# Mutations in an antibody Fv modelled against archaeal ribosomal protein eL31

The surface covered by the binder lay mainly on the β-strands of eL31, an archaeal protein of the large ribosomal subunit. Valine and tyrosine side chains sat there among arginines, with acidic loops at the edges. The structures and all effects on binding came from prediction, so they are plausible estimates and were never measured.

Target: MEERIYTVPLRRHFLKKTRVKRAKAAVNALRRFVKRHMKVEEDELIRIDPKVNEAIWARGAKKPPARIKVLVQKVRREDETHVVYVKLPEEES

Starting design: VH: EVQLVESGGGVVQPGRSLRLSCAASGFISSIFAVHWVRQAPGRGLEWVAVIRLKKNKKHYVDSVKGRFTISRDNSKNTLYLQMNSLRAEDTAVYFCASENKDSGGALDYWGQGTLVTVSS VL: DIQMTQSPSSLSASVGDRVTITCRASQSIIILLNWYQQKPGKAPNLLIFAGSLLASGVPSRFSGSGSGTEFTLTISSLQPEDFAAYYCLQDLKYPWTFGQGTRLEIK

Here is the predicted structure of the unmutated complex.
Amino acid sequence: MEERIYTVPLRRHFLKKTRVKRAKAAVNALRRFVKRHMKVEEDELIRIDPKVNEAIWARGAKKPPARIKVLVQKVRREDETHVVYVKLPEEES
Amino acid sequence: EVQLVESGGGVVQPGRSLRLSCAASGFISSIFAVHWVRQAPGRGLEWVAVIRLKKNKKHYVDSVKGRFTISRDNSKNTLYLQMNSLRAEDTAVYFCASENKDSGGALDYWGQGTLVTVSS
Amino acid sequence: DIQMTQSPSSLSASVGDRVTITCRASQSIIILLNWYQQKPGKAPNLLIFAGSLLASGVPSRFSGSGSGTEFTLTISSLQPEDFAAYYCLQDLKYPWTFGQGTRLEIK
């Protein structure tokens, strides 16, 4: 299993969109970032934890966060397909 | 969003054949793989087979190898499970389920199931 | 093949109880474990994926934990609608394998 933490910049990607489309654009920017940095193939799965999506949408469609810190885990199945999970990192207590 | 509908279930005698269909609709371009899962009456779930669509790779549980074959329609929106040499222990509700680009887990979209009864 | 063993096979509990169901794999499945709920006459519904991630639309009283060979599903405060069968599924290695199921009855 390959595991990495990223702070993903979102703002420069969603500012190009109309305000009501910005949260969707932010999620798409996150997906593109993960695809690029984890070298995800077009037929491999990227699973975004709904809590990550909720964090991006928390202030509505018009006000996504400028950046988001995520934990990304890439797991290789036996058939050599990869599944990539994007989740919020847990804070140390 | 994807909808899956199974059909083709029925009552057949041991040793006979039956073909199940799994028809997909909605956002079908998002489907990466289609699986068959069965459930004998009053029993648990059993994974049966998969087709991974891009490379057309198929895998089967050992108890059905050589007897069951997945195929697909050239239109690509319907998959078939050809079931030959049926046995009483093949009696089950058969579900198709998909792995999708937008799915959370491994099998997020399921059909309603179709009942296959193998009895003399 | 990877064998998945659930415990308990059946369980009775009261509304408001905390319920834990365990799934054990015969070899490491890393984090590739899914939990499903199935009500009578219906297809399974995904609850948890990747061992701990809550599927969209699933109530927050459901949670999953574990990695490697041991995984748990917890319902923090049991509701009447939680009467169902529960299954774990590993998706690391073909054939994919379900646990034998846990039947949850509410008193």

Residues are numbered sequentially along each chain, without an antibody numbering scheme. Binder residues are marked VH or VL, and unmarked residues belong to the target. In the starting model, VL Ile30, Ile31, Leu32, Phe49 and Ala50 covered a patch formed by Met1, Pro50, Val75 and Tyr85. The CDR-H3 backbone hydrogen-bonded to Arg47, CDR-L3 lay along Arg77, Glu78 and Asp79, and CDR-H1 and CDR-H2 met the target around Asp43. Each mutation was made in the working design, the best obtained up to that point, and was compared with it.

Trial 1. VL L53R was inferior by the score and was discarded. In CDR-L2, VL Leu53 had rested against Asp49 and Lys87, a pair of opposite charges. Arginine formed a salt bridge with Asp49 but also brought positive charge close to Lys87, and the backbone hydrogen bond from VH Asn100 to Arg47 disappeared. Repulsion from the lysine may have offset the new bridge.

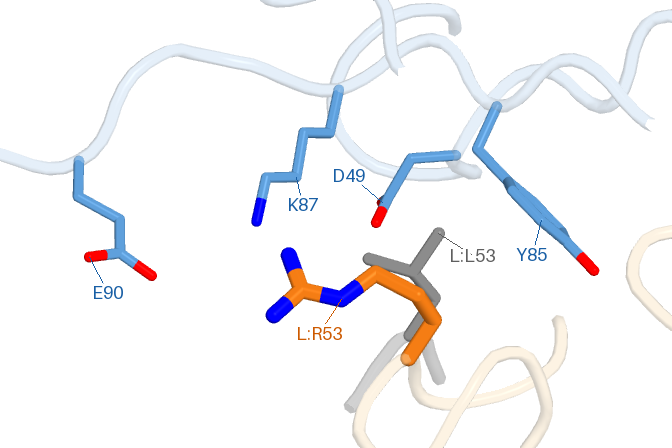
VL L53R near target Asp49, Tyr85 and Lys87, with the old side chain in gray, the new one in orange and target residues in blue. These views use one predicted model apiece and draw its polar contacts as dashes; the text follows the consensus of the predictions, so the two can differ.

Trial 2. VH E99S was expected to give a weaker binder, so the starting design was retained. VH Glu99, in CDR-H3, had formed a salt bridge with Arg77, whereas the short, neutral serine made no consistent contact with the target. VH Phe32 also drew away from Asp43 and Glu44. Removing an acid from beside the target's arginines probably contributed to the decline.

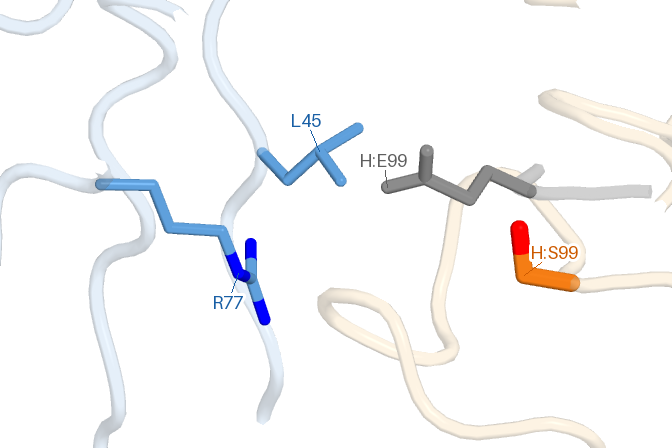
VH E99S with target Leu45 and Arg77.

Trial 3. VH G105A proved superior by the score and was carried forward. This CDR-H3 position hydrogen-bonded to Arg47 through its backbone both before and after the mutation. Elsewhere, VH Arg52 gained a hydrogen bond to Thr81 and was no longer close to the like charge of Arg77. VH Lys55 came against Asp43, while VH Phe32 left Asp43 and Glu44. Alanine allows fewer backbone conformations than glycine and may have steadied the loop.

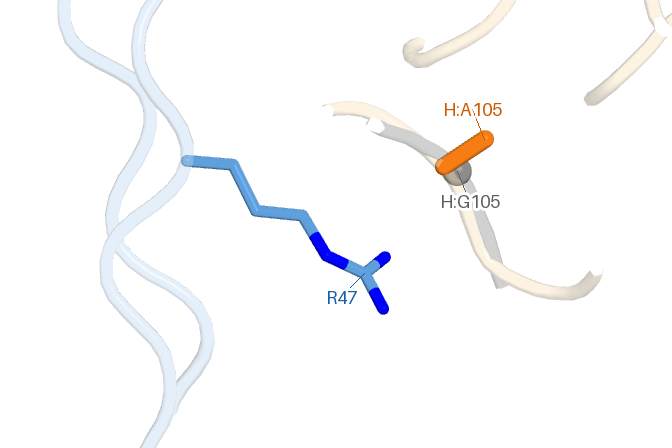
VH G105A with target Arg47.

Trial 4. With VL L92F, the Fv was expected to be a stronger binder, and this became the working design. The CDR-L3 residue kept its main-chain hydrogen bond with Glu78, and the new ring also lay against Arg77 and Glu78. A flat aromatic face can cover the aliphatic stems of such charged side chains, which plausibly explained the gain. VL Leu32 reached Val83 and VL Asp91 gained a salt bridge to Arg47, although the bridges from VH Arg52 to Asp79 and from VH Glu99 to Arg77 were lost.

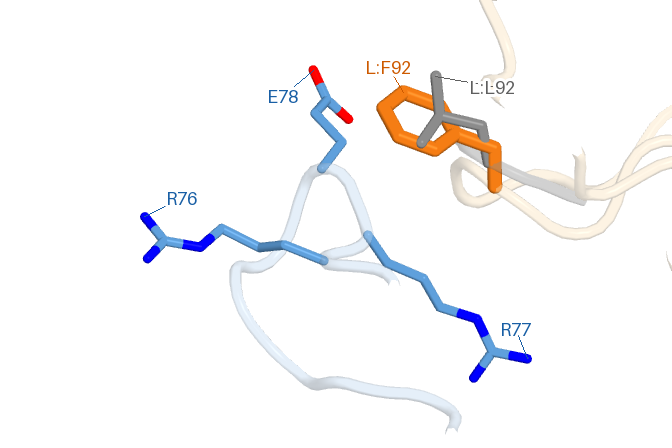
VL L92F with target Arg76, Arg77 and Glu78.

Trial 5. VL A50V was far inferior by the score and was dropped. Valine touched Tyr85 from CDR-L2, as alanine had, but VL Ile31 and VL Phe49 both lost contact with that tyrosine, and VL Leu32 left Val83. The branched side chain was probably too bulky for the space and held its neighbours off the target. Recovery of the bridge between VH Glu99 and Arg77 did not compensate.

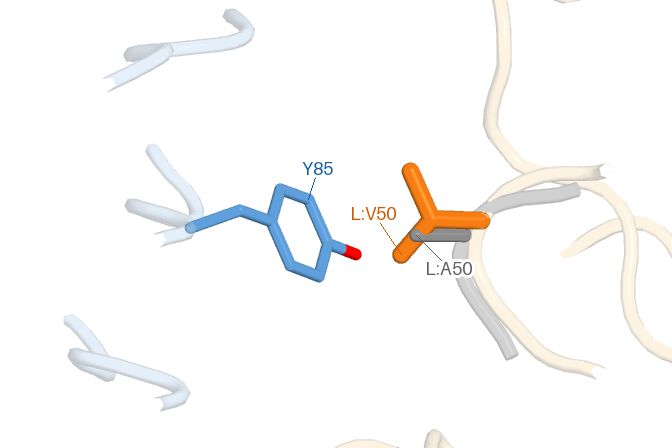
VL A50V with target Tyr85.

Trial 6. VL L53E was expected to produce a much weaker binder and was not kept. Where leucine had simply packed against both Asp49 and Lys87, glutamate formed a salt bridge with the lysine and placed negative charge beside the aspartate. This mirrored trial 1: a charge of either sign appeared to find one partner and one repelling neighbour.

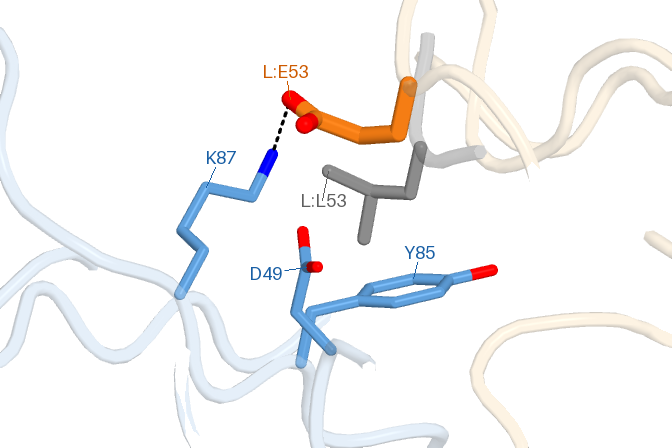
VL L53E with target Asp49, Tyr85 and Lys87.

Trial 7. VL L53K left the design far inferior by the score, and leucine stayed. The lysine hydrogen-bonded to Gln73, but it lost leucine's contact with Asp49 and sat against the like-charged Lys87. VH Asp102 gained a salt bridge to Arg31, while VL Leu32 lost Val83. Together, the three charged replacements suggested that a neutral, hydrophobic side chain better suited this site of mixed charge.

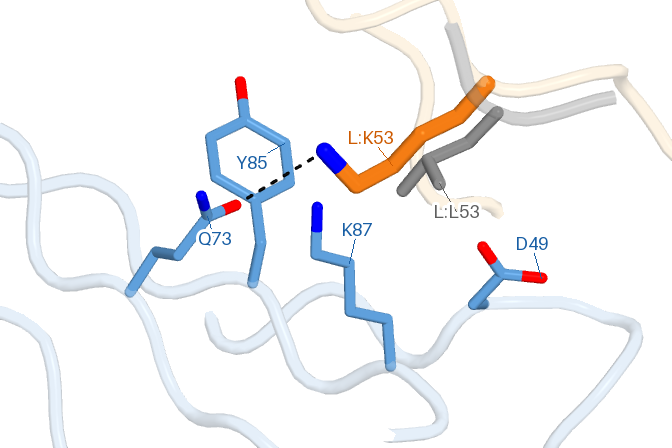
VL L53K with target Asp49, Gln73, Tyr85 and Lys87.

Trial 8. After VH F32M, a much weaker binder was expected, so the mutation was rejected. Methionine touched the same residues from CDR-H1 as phenylalanine had, Asp43 and Leu45, and no contact was lost elsewhere. The contacts therefore did not explain the result. A rigid ring may have filled the space, or supported the loop, better than a flexible chain.

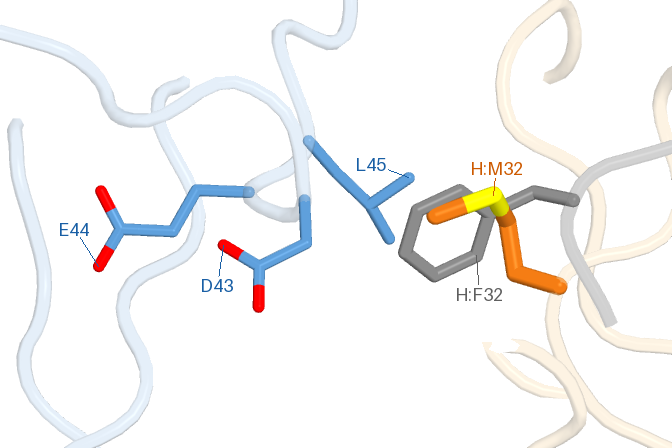
VH F32M with target Asp43, Glu44 and Leu45.

Trial 9. VL D91S was inferior by the score and was set aside. From CDR-L3, VL Asp91 had formed salt bridges with both Arg47 and Arg77, along with a backbone hydrogen bond to Arg77. Serine only grazed Arg77. The CDR-H3 backbone gained hydrogen bonds to Arg47 and Tyr85, but VH Glu99 switched its bridge from Arg47 to Arg77, and VL Leu32 lost Val83. The small polar residue seemingly offered neither charge nor nonpolar bulk in place of the aspartate.

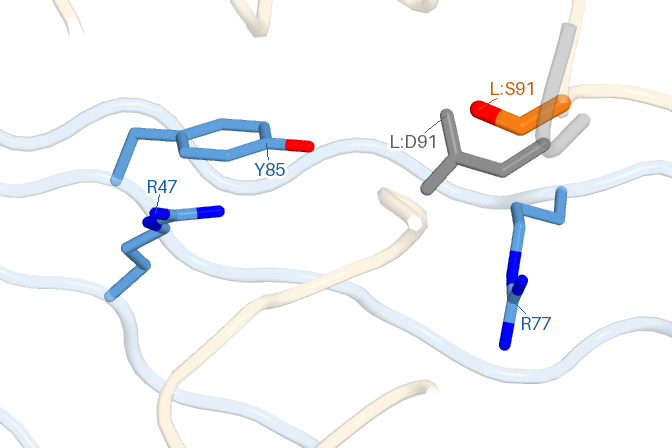
VL D91S with target Arg47, Arg77 and Tyr85.

Trial 10. VH D102T was about level by the score, which left the working design unchanged. VH Asp102, in CDR-H3, had made only marginal contact with Arg31 on the target's helix. With threonine, the position gained a backbone hydrogen bond to that arginine. The negative charge thus appeared dispensable, and the added bond brought no evident benefit.

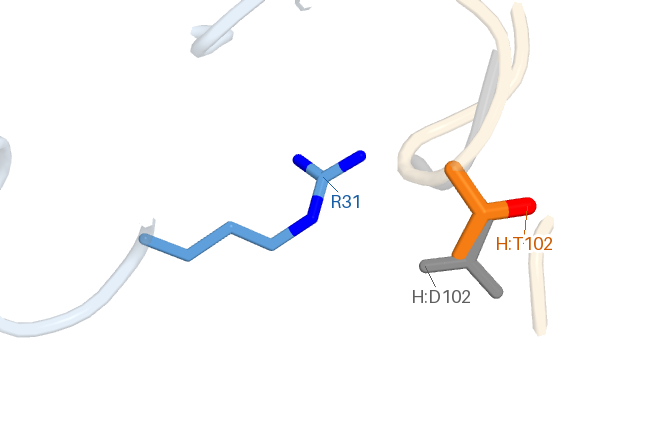
VH D102T with target Arg31.

Trial 11. VL F92R was expected to make the Fv a weaker binder, and phenylalanine was retained. The main-chain hydrogen bond with Glu78 survived, but the packing against Arg77 and Glu78 did not, and the arginine formed no salt bridge with the glutamate. New bridges elsewhere, to Glu42, Asp43 and Arg77, did not make up the difference. As in trial 4, the ring seemed to be what this position gained from.

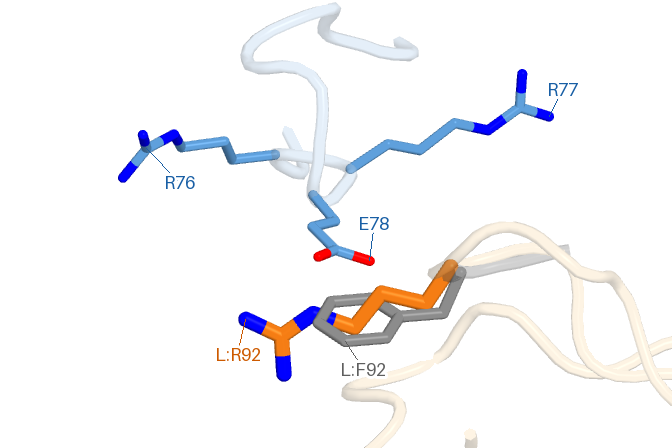
VL F92R with target Arg76, Arg77 and Glu78.

Trial 12. By the score, VL F49H was far inferior, and it was abandoned. VL Phe49, a framework residue just before CDR-L2, had packed against Pro50 and Tyr85, whereas histidine scarcely reached either. Proline and tyrosine rings both pair well with a broad nonpolar face, which the smaller, more polar imidazole probably could not supply.

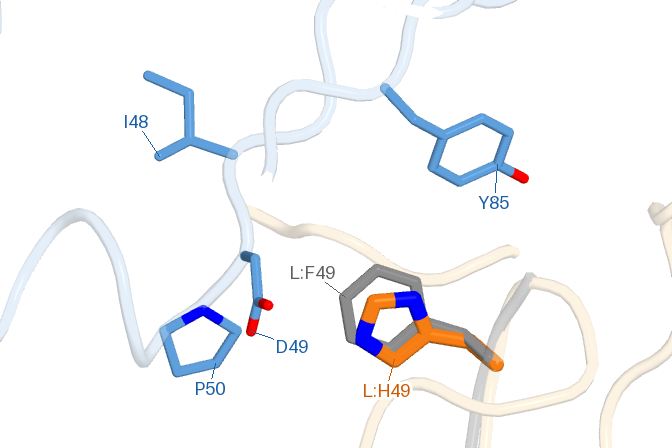
VL F49H with target Ile48, Asp49, Pro50 and Tyr85.

Trial 13. VL D91I was superior by the score and became the working design. The mutation removed the aspartate's salt bridges to Arg47 and Arg77, and isoleucine made only light contact with Arg77 and Tyr85. Around Arg47, VH Asp108 replaced VH Glu99 as a salt-bridge partner, and VL Phe49 came to rest against the arginine. VL Leu32 lost Val83. Since serine had been unfavorable here, loss of the charge alone was an unlikely explanation. Nonpolar bulk may have helped to organize the neighbouring residues, though isoleucine's own contacts did not account for the gain.

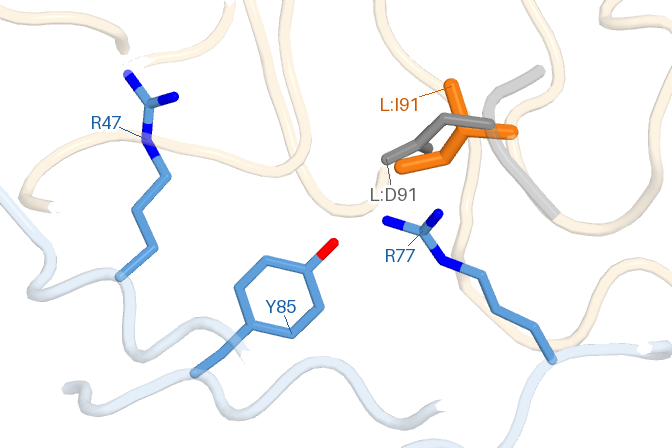
VL D91I with target Arg47, Arg77 and Tyr85.

Trial 14. VH D102R was expected to yield a stronger binder and was carried forward. In the working design, VH Asp102 had by now formed a salt bridge with Arg31. Arginine gave this up, hydrogen-bonded to Asn28 and lay against Arg31 despite their like charges. Arginine side chains can stack on one another, and the longer reach to the helix may have outweighed the repulsion. This agreed with trial 10, in which the short threonine had removed the acid without a clear cost or gain.

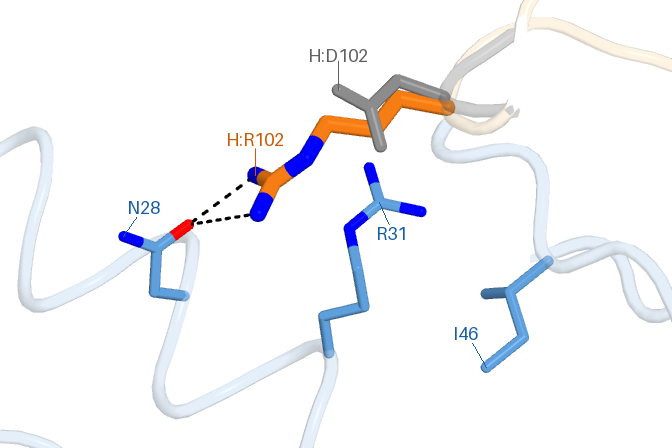
VH D102R with target Asn28, Arg31 and Ile46.

Trial 15. VH G104D was expected to be neither a clearly stronger nor a clearly weaker binder, and it was not adopted. VH Gly104, in CDR-H3, had hydrogen-bonded to Arg47 through its backbone, while aspartate only brushed Arg47 and Pro50. VH Asn100 and VL Ile91 gained backbone hydrogen bonds to Arg47 and Arg77, respectively. However, VH Arg102 lost Asn28, VH Ala105 lost Val83 and VH Asp108 lost its bridge to Arg47. These exchanges apparently cancelled out.

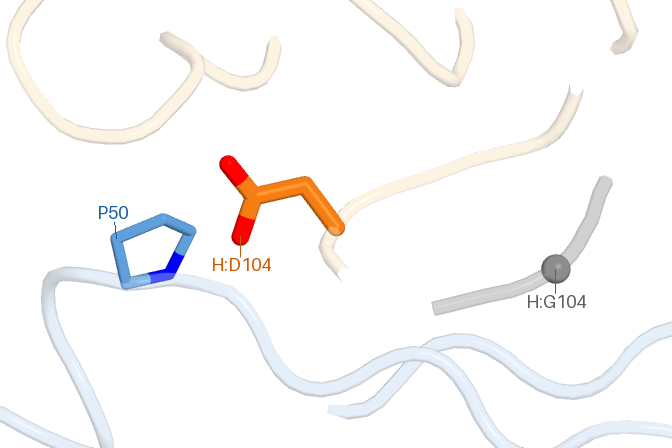
VH G104D with target Pro50, the old binder being superimposed on the new pose.

Trial 16. VL F49L was inferior by the score and was not kept. Phenylalanine had touched Arg47, Pro50 and Tyr85, and leucine held only Arg47. VL Leu53 and the backbone of VH Gly104 picked up contacts with Tyr85, but hydrogen bonds to Asn28, Asp43 and Arg47 were lost. Taken with trial 12, this suggested that the site favored a ring that was both large and nonpolar.

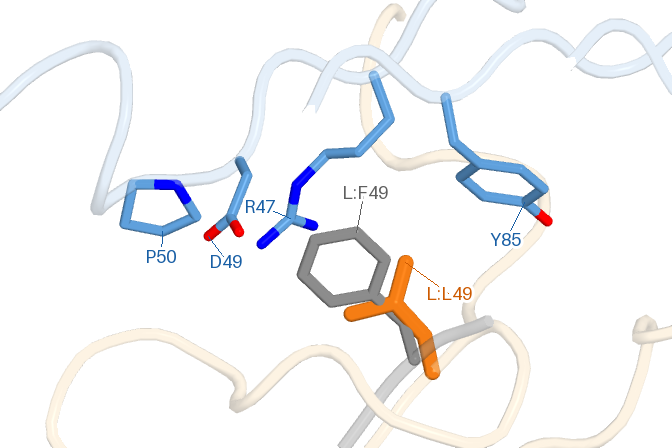
VL F49L with target Arg47, Asp49, Pro50 and Tyr85.

The best design overall was that of trial 14, which carried VH D102R/G105A and VL D91I/L92F. It was far superior to the starting design by the score, and its interface was predicted with confidence.

Final design: VH: EVQLVESGGGVVQPGRSLRLSCAASGFISSIFAVHWVRQAPGRGLEWVAVIRLKKNKKHYVDSVKGRFTISRDNSKNTLYLQMNSLRAEDTAVYFCASENKRSGAALDYWGQGTLVTVSS VL: DIQMTQSPSSLSASVGDRVTITCRASQSIIILLNWYQQKPGKAPNLLIFAGSLLASGVPSRFSGSGSGTEFTLTISSLQPEDFAAYYCLQIFKYPWTFGQGTRLEIK

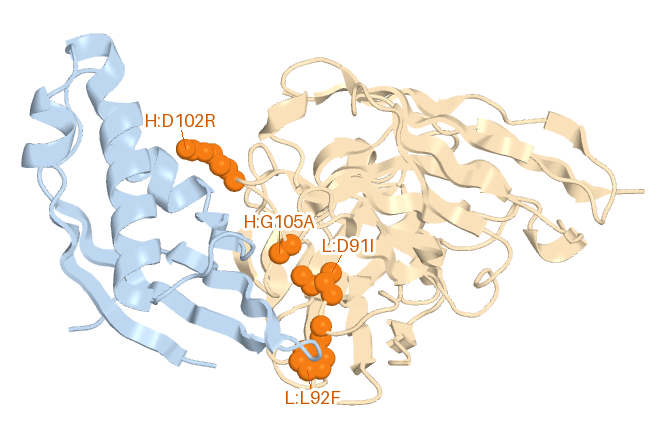
The whole final complex, with the target in pale blue, the binder in pale orange and the side chains that differ from the start as orange spheres.

The predictions favored a close hydrophobic cover over Pro50, Val75 and Tyr85, with phenylalanine at VL 49, a small alanine at VL 50 and neutral leucine at VL 53 beside Asp49 and Lys87. VL Ile30, Ile31 and Leu32 completed this cover but were not varied. Phenylalanine was also preferred at VL 92, against Arg77 and Glu78, and at VH 32, against Asp43 and Leu45. At VL 91, nonpolar isoleucine was favored over aspartate, and aspartate over serine. In CDR-H3, the preferred arrangement had a long arginine at VH 102 reaching Asn28 and Arg31, and alanine at VH 105 against Val83. Arg47 was held by the backbone of VH Ser103 and Gly104 and by VH Asp108.

The predictions argued against charge of either sign at VL 53, extra bulk at VL 50, replacement of the three phenylalanines, and serine at VH 99 or VL 91. Although this surface carried many charges, a new salt bridge was a poor guide to the outcome, and well-fitted packing was generally the better one.